Shaping a minibinder against tubulin-specific chaperone A

The surface this binder covers is helical, and it mixes charged side chains with small nonpolar patches. It belongs to tubulin-specific chaperone A-like isoform X1 from Lineus longissimus, and the binder is a three-helix protein of 64 residues. All structures and binding effects described here are computed, and none has been measured.

Target sequence: MADTESQQKPDADKVKKIRIQTGVLKRVAKEKLSYAKQAEKETEQLQKMEADSSKCEHDIKLIRNCRDESTNMVRVVGRNLTQAHEKLVGIMREVEDDALVKETEEYKKMLEVLEEAKPALALEPY

Starting binder: SIDEADTDFLISLIKALRTHPDEDEAAVLIEYGVDYAKYGAKNTSSDYYKLMYKRIVERLKALN

The two are predicted to dock like this:
Amino acid sequence: MADTESQQKPDADKVKKIRIQTGVLKRVAKEKLSYAKQAEKETEQLQKMEADSSKCEHDIKLIRNCRDESTNMVRVVGRNLTQAHEKLVGIMREVEDDALVKETEEYKKMLEVLEEAKPALALEPY
Amino acid sequence: SIDEADTDFLISLIKALRTHPDEDEAAVLIEYGVDYAKYGAKNTSSDYYKLMYKRIVERLKALN
Repeated sequence: MADTESQQKPDADKVKKIRIQTGVLKRVAKEKLSYAKQAEKETEQLQKMEADSSKCEHDIKLIRNCRDESTNMVRVVGRNLTQAHEKLVGIMREVEDDALVKETEEYKKMLEVLEEAKPALALEPY
Repeated sequence: SIDEADTDFLISLIKALRTHPDEDEAAVLIEYGVDYAKYGAKNTSSDYYKLMYKRIVERLKALN
């Protein structure tokens, strides 16, 4: 018996939008966490150097500038992350009634990345 | 200066990669950017730019 129910392939444009925007969210989330970790490390390093009388002012100023840049980048990339998240959520809503799209590996990966991005989204730069 | 132009280019590359639509092309461009920054770090006489290139490498790797 041949297949008695003919199914169309999932909409290729919807699947492509999911794949692209999932990758964007994942990259930006990793970038924000990377800057936050670097800012934390540089803050600890700066505190140690400021307490060590053998460290020169030039080296302290250099690390302070790096810490300040890392802290600023958490804020800047944080805005990009919020925008990427809003865009992906919008795409998720666009396809919420599309059973063929929801069976794709791209859709399943999107749900995984949305969950994985939560720590980065919750991180406050202030 | 050459270092200023190179680091401006690399920062622009990082900005473009955040929203790059193709994962395979993004990976190629990330690797290109990493090699470019490592070359800059190796060839600069500036402690400031050496550190800046190293930070750019870490930012590019975080995108991958």

In the starting model, the end of the binder's first helix and the loop after it lie against target I20, R27, V28 and E31. Its third helix runs from target L62 and C66 past Y35 to K30. Each candidate is made from the running best and compared with it.

Modeling suggests that, upon R18Q + E23N, the binder loses affinity for the target. Binder R18, in the first helix, rests against target V28 and E31 and forms a salt bridge with the latter, while E23, in the second, pairs with target R27. Neutral amides can make neither ion pair, and the variant has no reliable placement. Either substitution could be responsible, and the starting design stays.

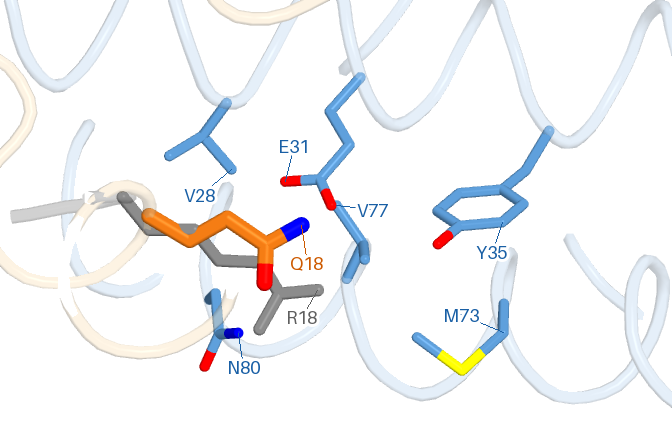
R18Q near target V28 and E31, with the variant laid onto the earlier pose; in close-ups the old side chain is gray, the new one orange and the target blue. Here and below, any dashes link polar atoms that lie close in one sampled model; some don't hold up in repeat predictions, and the text doesn't count them.

Versus the running best, the R55L variant is probably the weaker binder. From the third helix, R55 makes salt bridges with target E42 and E69, hydrogen-bonds to S70 and the C66 backbone, and leans on C66. Leucine can offer only the nonpolar part of that, which likely explains why the model cannot settle on a complex. R55 is kept.

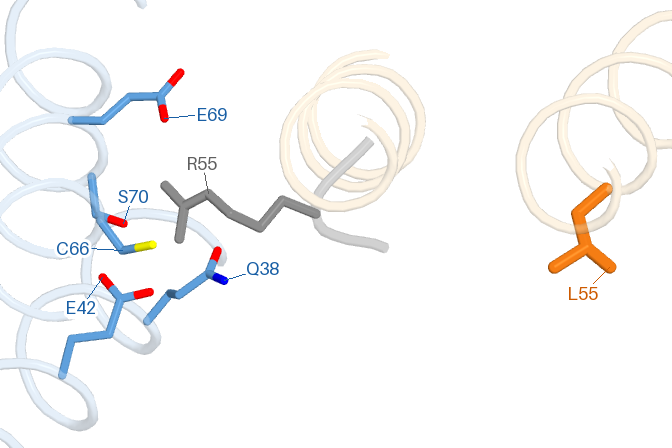
R55L amid target E42, C66, E69 and S70, overlaid on the earlier pose.

Here D47K is examined, and predicted binding is enhanced by it. Binder D47, in the third helix, has no lasting contact with the target, whereas lysine forms a salt bridge with target D59. Putting a long, positive side chain within reach of that carboxylate plausibly extends the interface. This candidate becomes the running best.

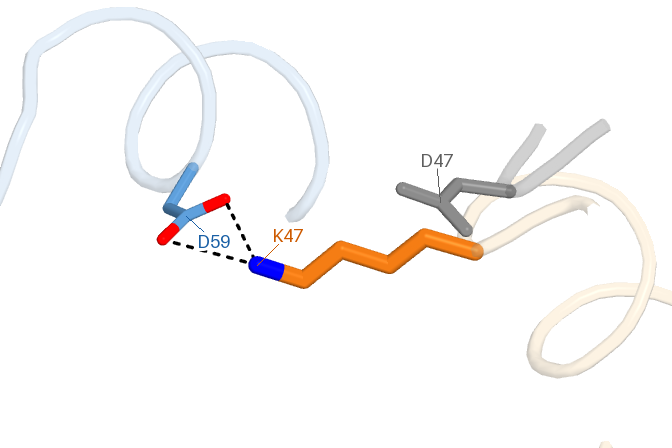
D47K beside target D59.

With H20W + E23D, modeling suggests that the binder gains affinity. Loop position 20 hydrogen-bonds through its backbone to target R27 with either side chain. In the running best, binder E23 only grazes target G23 and R27, while the shorter aspartate makes a salt bridge with R27. That better-placed charge may be the reason, though the tryptophan could contribute too. Both are carried forward.

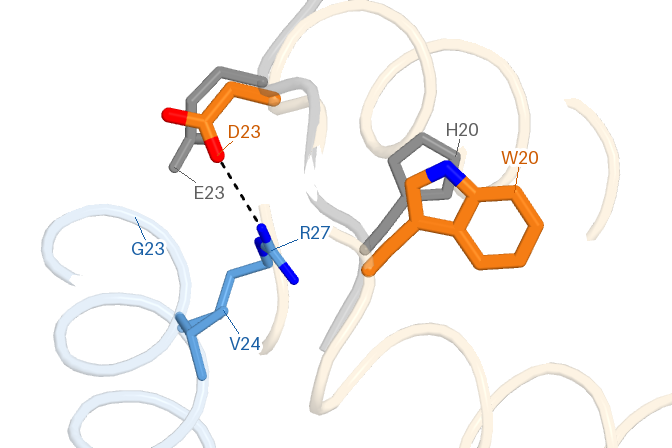
H20W and E23D near target G23, V24 and R27.

Against the running best, R18Q + K47G + R59Q + L63I is probably a far weaker binder. It removes three salt bridges: binder R18 to target E31, K47 to D59, and R59 to E69. Binder R59 also lies against and hydrogen-bonds to target Y35, and isoleucine reshapes the side chain resting on target R27 and E31. No dependable pose emerges, and the loss cannot be assigned to any one substitution. All four are dropped.

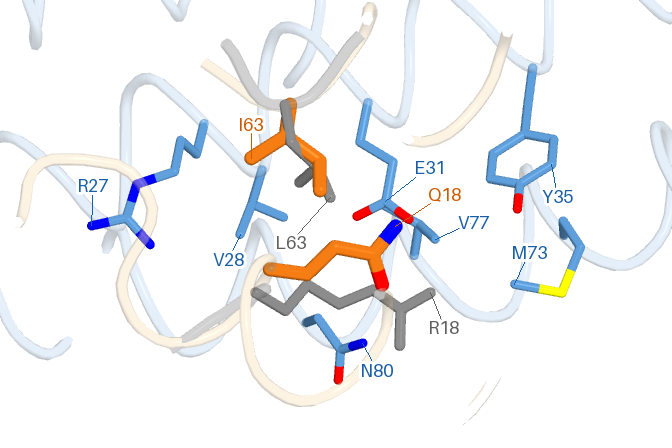
R18Q and L63I around target R27, V28 and E31, superposed on the earlier pose.

Next comes A26K, and computed binding is sharply diminished by it. Binder A26, in the second helix, just brushes target R27. A lysine would bring both bulk and positive charge up to that arginine, so crowding or repulsion could explain why the variant finds no convincing position. The alanine stays.

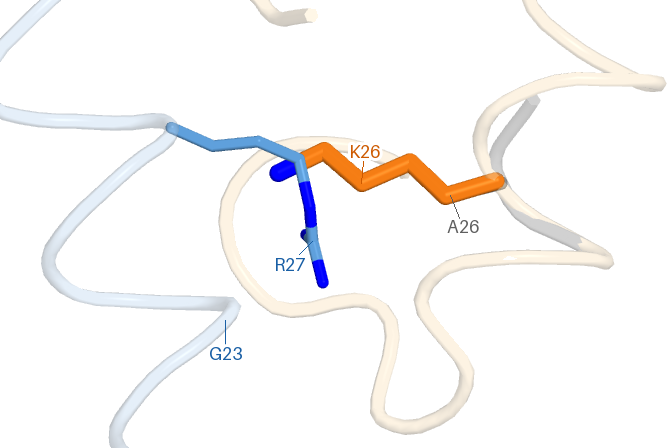
A26K near target G23 and R27, shown on the earlier pose.

The model suggests that, upon L63E, the binder loses much of its affinity. Near the end of the third helix, L63 lies across target R27 and E31. Glutamate gives up that nonpolar contact and puts a negative charge close to target E31, which is probably repulsive. A new salt bridge elsewhere, from binder E58 to target K41, does not make up for it, and the leucine is retained.

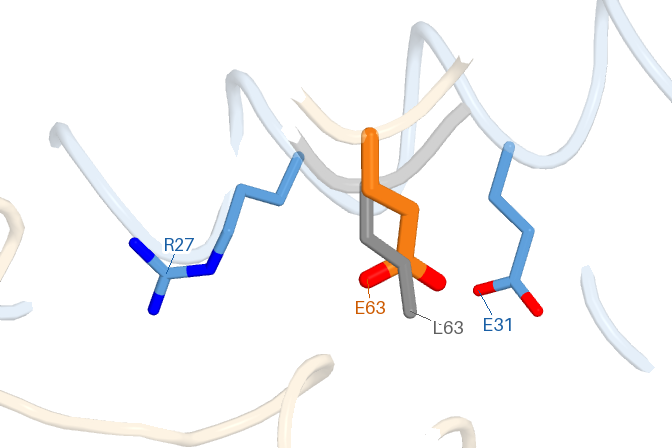
L63E beside target R27 and E31.

Compared with the running best, D23L + A62S is expected to bind far more weakly. Binder L23 sits against target G23 but forfeits the salt bridge to R27. Serine at binder position 62, like alanine, only skims target R27, K30, E31 and S34. Binder R59 also trades its hydrogen bond to target Y35 for ones to S34 and Q38. The lost ion pair is the likeliest cause, although it is not tested alone, and neither substitution is kept.

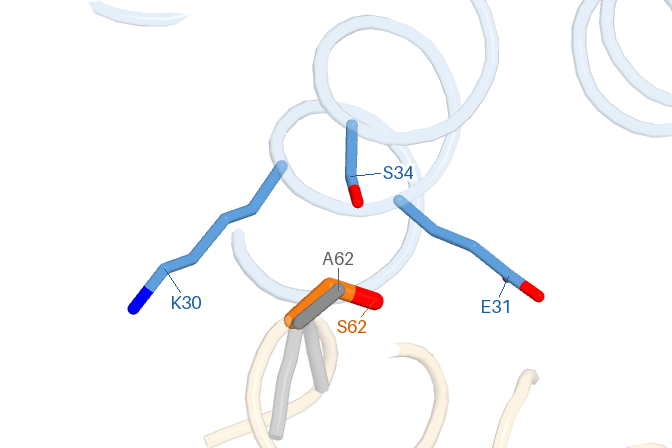
A62S near target K30, E31 and S34.

With T19L + L51D, predicted binding is diminished. In the third helix, L51 covers target L62 and C66, and aspartate, poorly suited to that nonpolar patch, holds no steady contact. At the end of the first helix, T19 hardly reaches target V24 and R27, while leucine lies against R27 and E31. The whole binder sits differently, however, so this new contact need not be an improvement. The running best is unchanged.

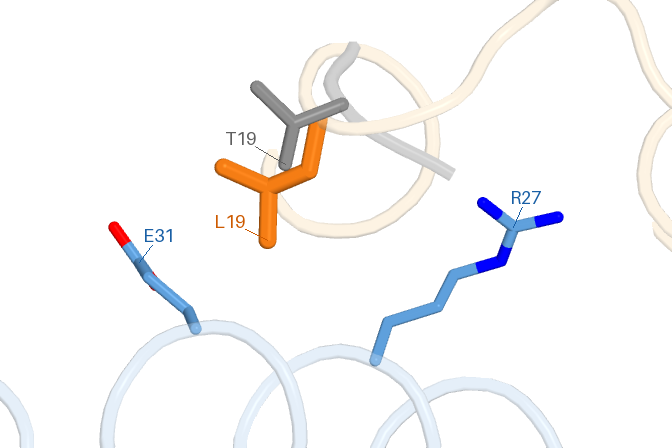
T19L by target R27 and E31, with the old binder laid onto the new pose.

Modeling suggests that, upon Y36L + Y53F + E58D + R59P, the binder gains affinity. Binder positions 36 and 53 make no steady target contact before or after. Where E58 only grazes target S34, D58 makes a backbone hydrogen bond with it. P59 stays against target Y35 but gives up the arginine's hydrogen bond there and its salt bridge to E69.

Meanwhile binder R55 gains contact with target Q38 and binder A62 with target K30, and binder Y48 eases off target L62. The third helix may be seating itself a little differently, but no single substitution can be credited. All four enter the running best.

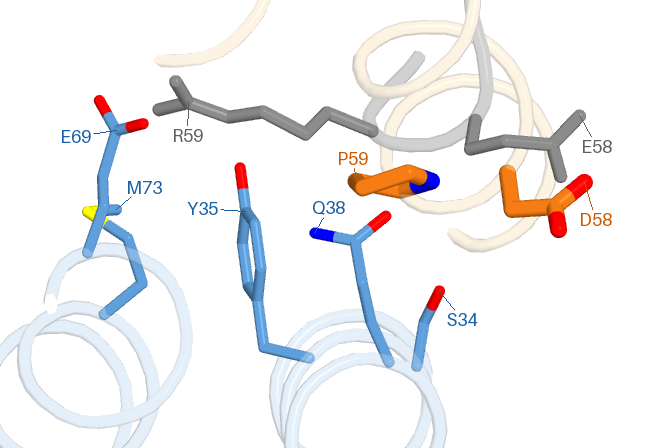
R59P and E58D near target S34, Y35, Q38 and E69.

Versus this new running best, R55L is probably much the weaker binder. The arginine now lies along target Q38 as well as C66, and still bonds to E42, E69, S70 and the C66 backbone. With leucine, the placement is again uncertain. A loss in two backgrounds argues that this acidic, polar pocket needs the arginine's charge and hydrogen-bond donors, and R55 remains.

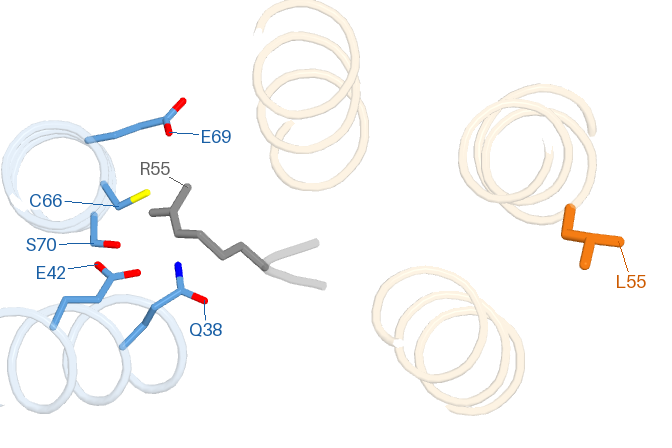
R55L amid target Q38, E42, C66, E69 and S70, overlaid on the earlier pose.

Here I30V is examined, and modeled binding is greatly enhanced by it. Neither side chain at this position in the binder's second helix makes a lasting target contact, so the contacts do not explain the gain. Removing one methyl group might let the binder's own helices fit together better, but that is conjecture. V30 is carried forward.

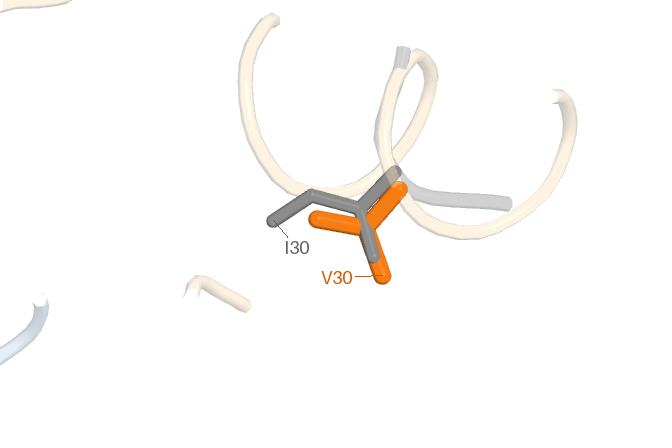
I30V, with no target residue close enough to be drawn.

Upon T19M, modeling suggests a large loss of affinity. Binder T19 is only lightly in touch with target V24 and R27, so there is little direct contact to lose, yet the variant cannot be placed with confidence. A longer side chain may not fit this pose, which would agree with the shift seen in the candidate containing T19L. Threonine stays.

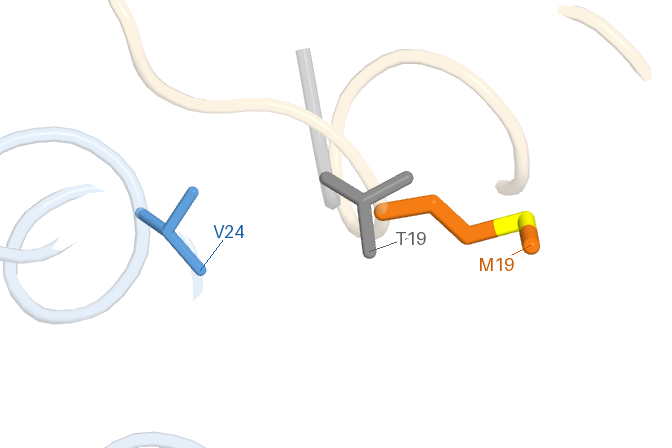
T19M near target V24, superposed on the earlier pose.

Relative to the running best, the P21M variant is probably far weaker. Binder P21 sits in the loop between the first two helices and rests on target I20. Methionine is also nonpolar, but it lacks the ring that restrains the backbone, and no reliable complex is found. The proline, which is kept, may shape the loop for its neighbors' contacts with target R27.

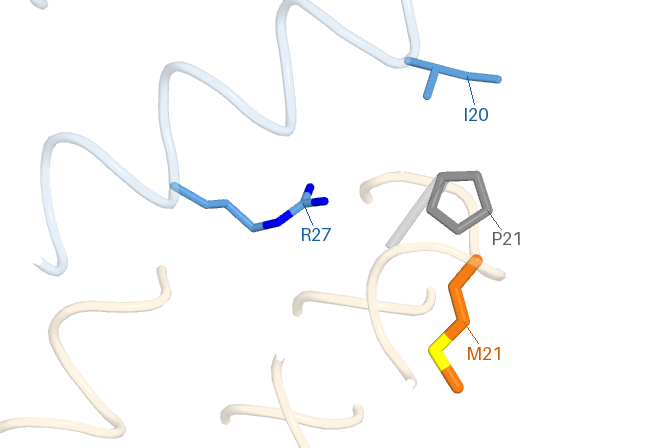
P21M near target I20 and R27, shown on the earlier pose.

With P21F, predicted binding is sharply diminished. A large aromatic ring replaces the compact proline against target I20, and the binder's position becomes uncertain. Since both hydrophobic replacements fare badly, the loop seems to need proline's shape or rigidity more than extra nonpolar surface. P21 is retained.

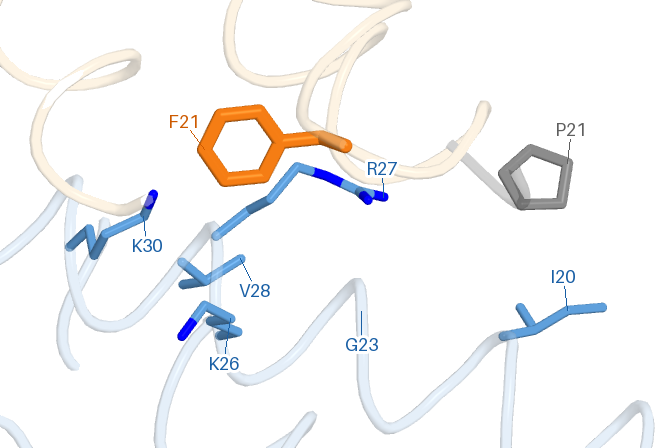
P21F among target I20, G23, K26 and R27, overlaid on the earlier pose.

The model suggests that, upon L17S, the binder loses a great deal of affinity. Binder L17, in the first helix, hydrogen-bonds to target R27 through its backbone, which serine could also do. The lack of a trustworthy pose therefore has no direct explanation in the contacts. The leucine may support the fold that presents this backbone, and it stays.

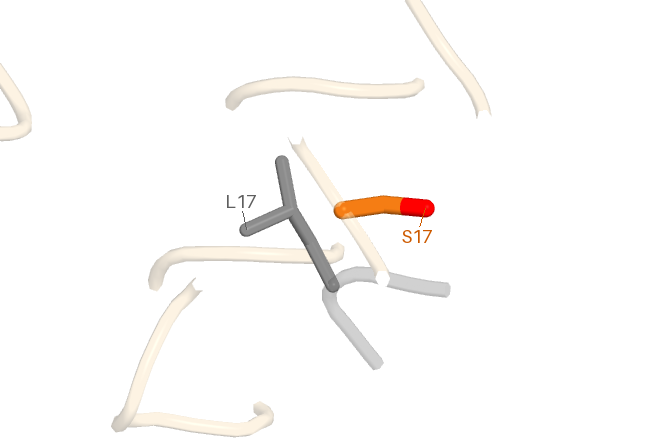
L17S on the earlier pose, with no target residue close enough to be drawn.

Versus the running best, L17F + Y48S + P59A + L63D is probably a far weaker binder. Phenylalanine enlarges the residue whose backbone meets target R27, serine removes a ring that brushes target L62, and alanine replaces the proline on target Y35. Aspartate puts an acid where leucine covers target R27 and E31, echoing L63E. No pose is well defined and the effects cannot be separated. None is kept.

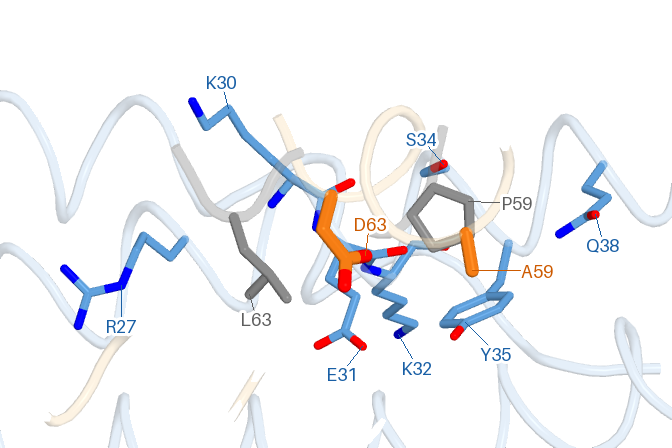
P59A and L63D near target R27, E31, S34 and Y35, superposed on the earlier pose.

The best design overall carries H20W + E23D + I30V + Y36L + D47K + Y53F + E58D + R59P. Its interface is modeled with confidence, and it is predicted to bind far better than the starting design.

Final binder: SIDEADTDFLISLIKALRTWPDDDEAAVLVEYGVDLAKYGAKNTSSKYYKLMFKRIVDPLKALN

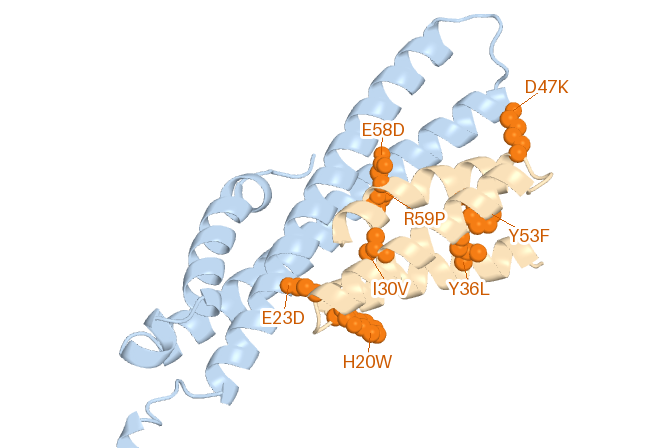
The final complex, with the target pale blue, the binder pale orange and the side chains that differ from the start as orange spheres.

The predictions favor a binder that surrounds target R27, with backbone hydrogen bonds from positions 17 and 20, an aspartate at 23, a small alanine at 26 and a leucine at 63. They favor positive side chains opposite the target's acids: arginine at 55 for E42 and E69, lysine at 47 for D59, and probably arginine at 18 for E31, though that one is never changed alone.

Nonpolar contacts complete the modeled interface, with binder P21 on target I20, L51 on L62 and C66, and P59 on Y35. Leucine at 17 and valine at 30 are also favored, perhaps through the binder's own fold. The predictions argue against a lysine beside target R27, an acid at binder position 63, longer side chains at 19, bulky replacements for the loop proline, and trading the arginine at 55 for a nonpolar residue.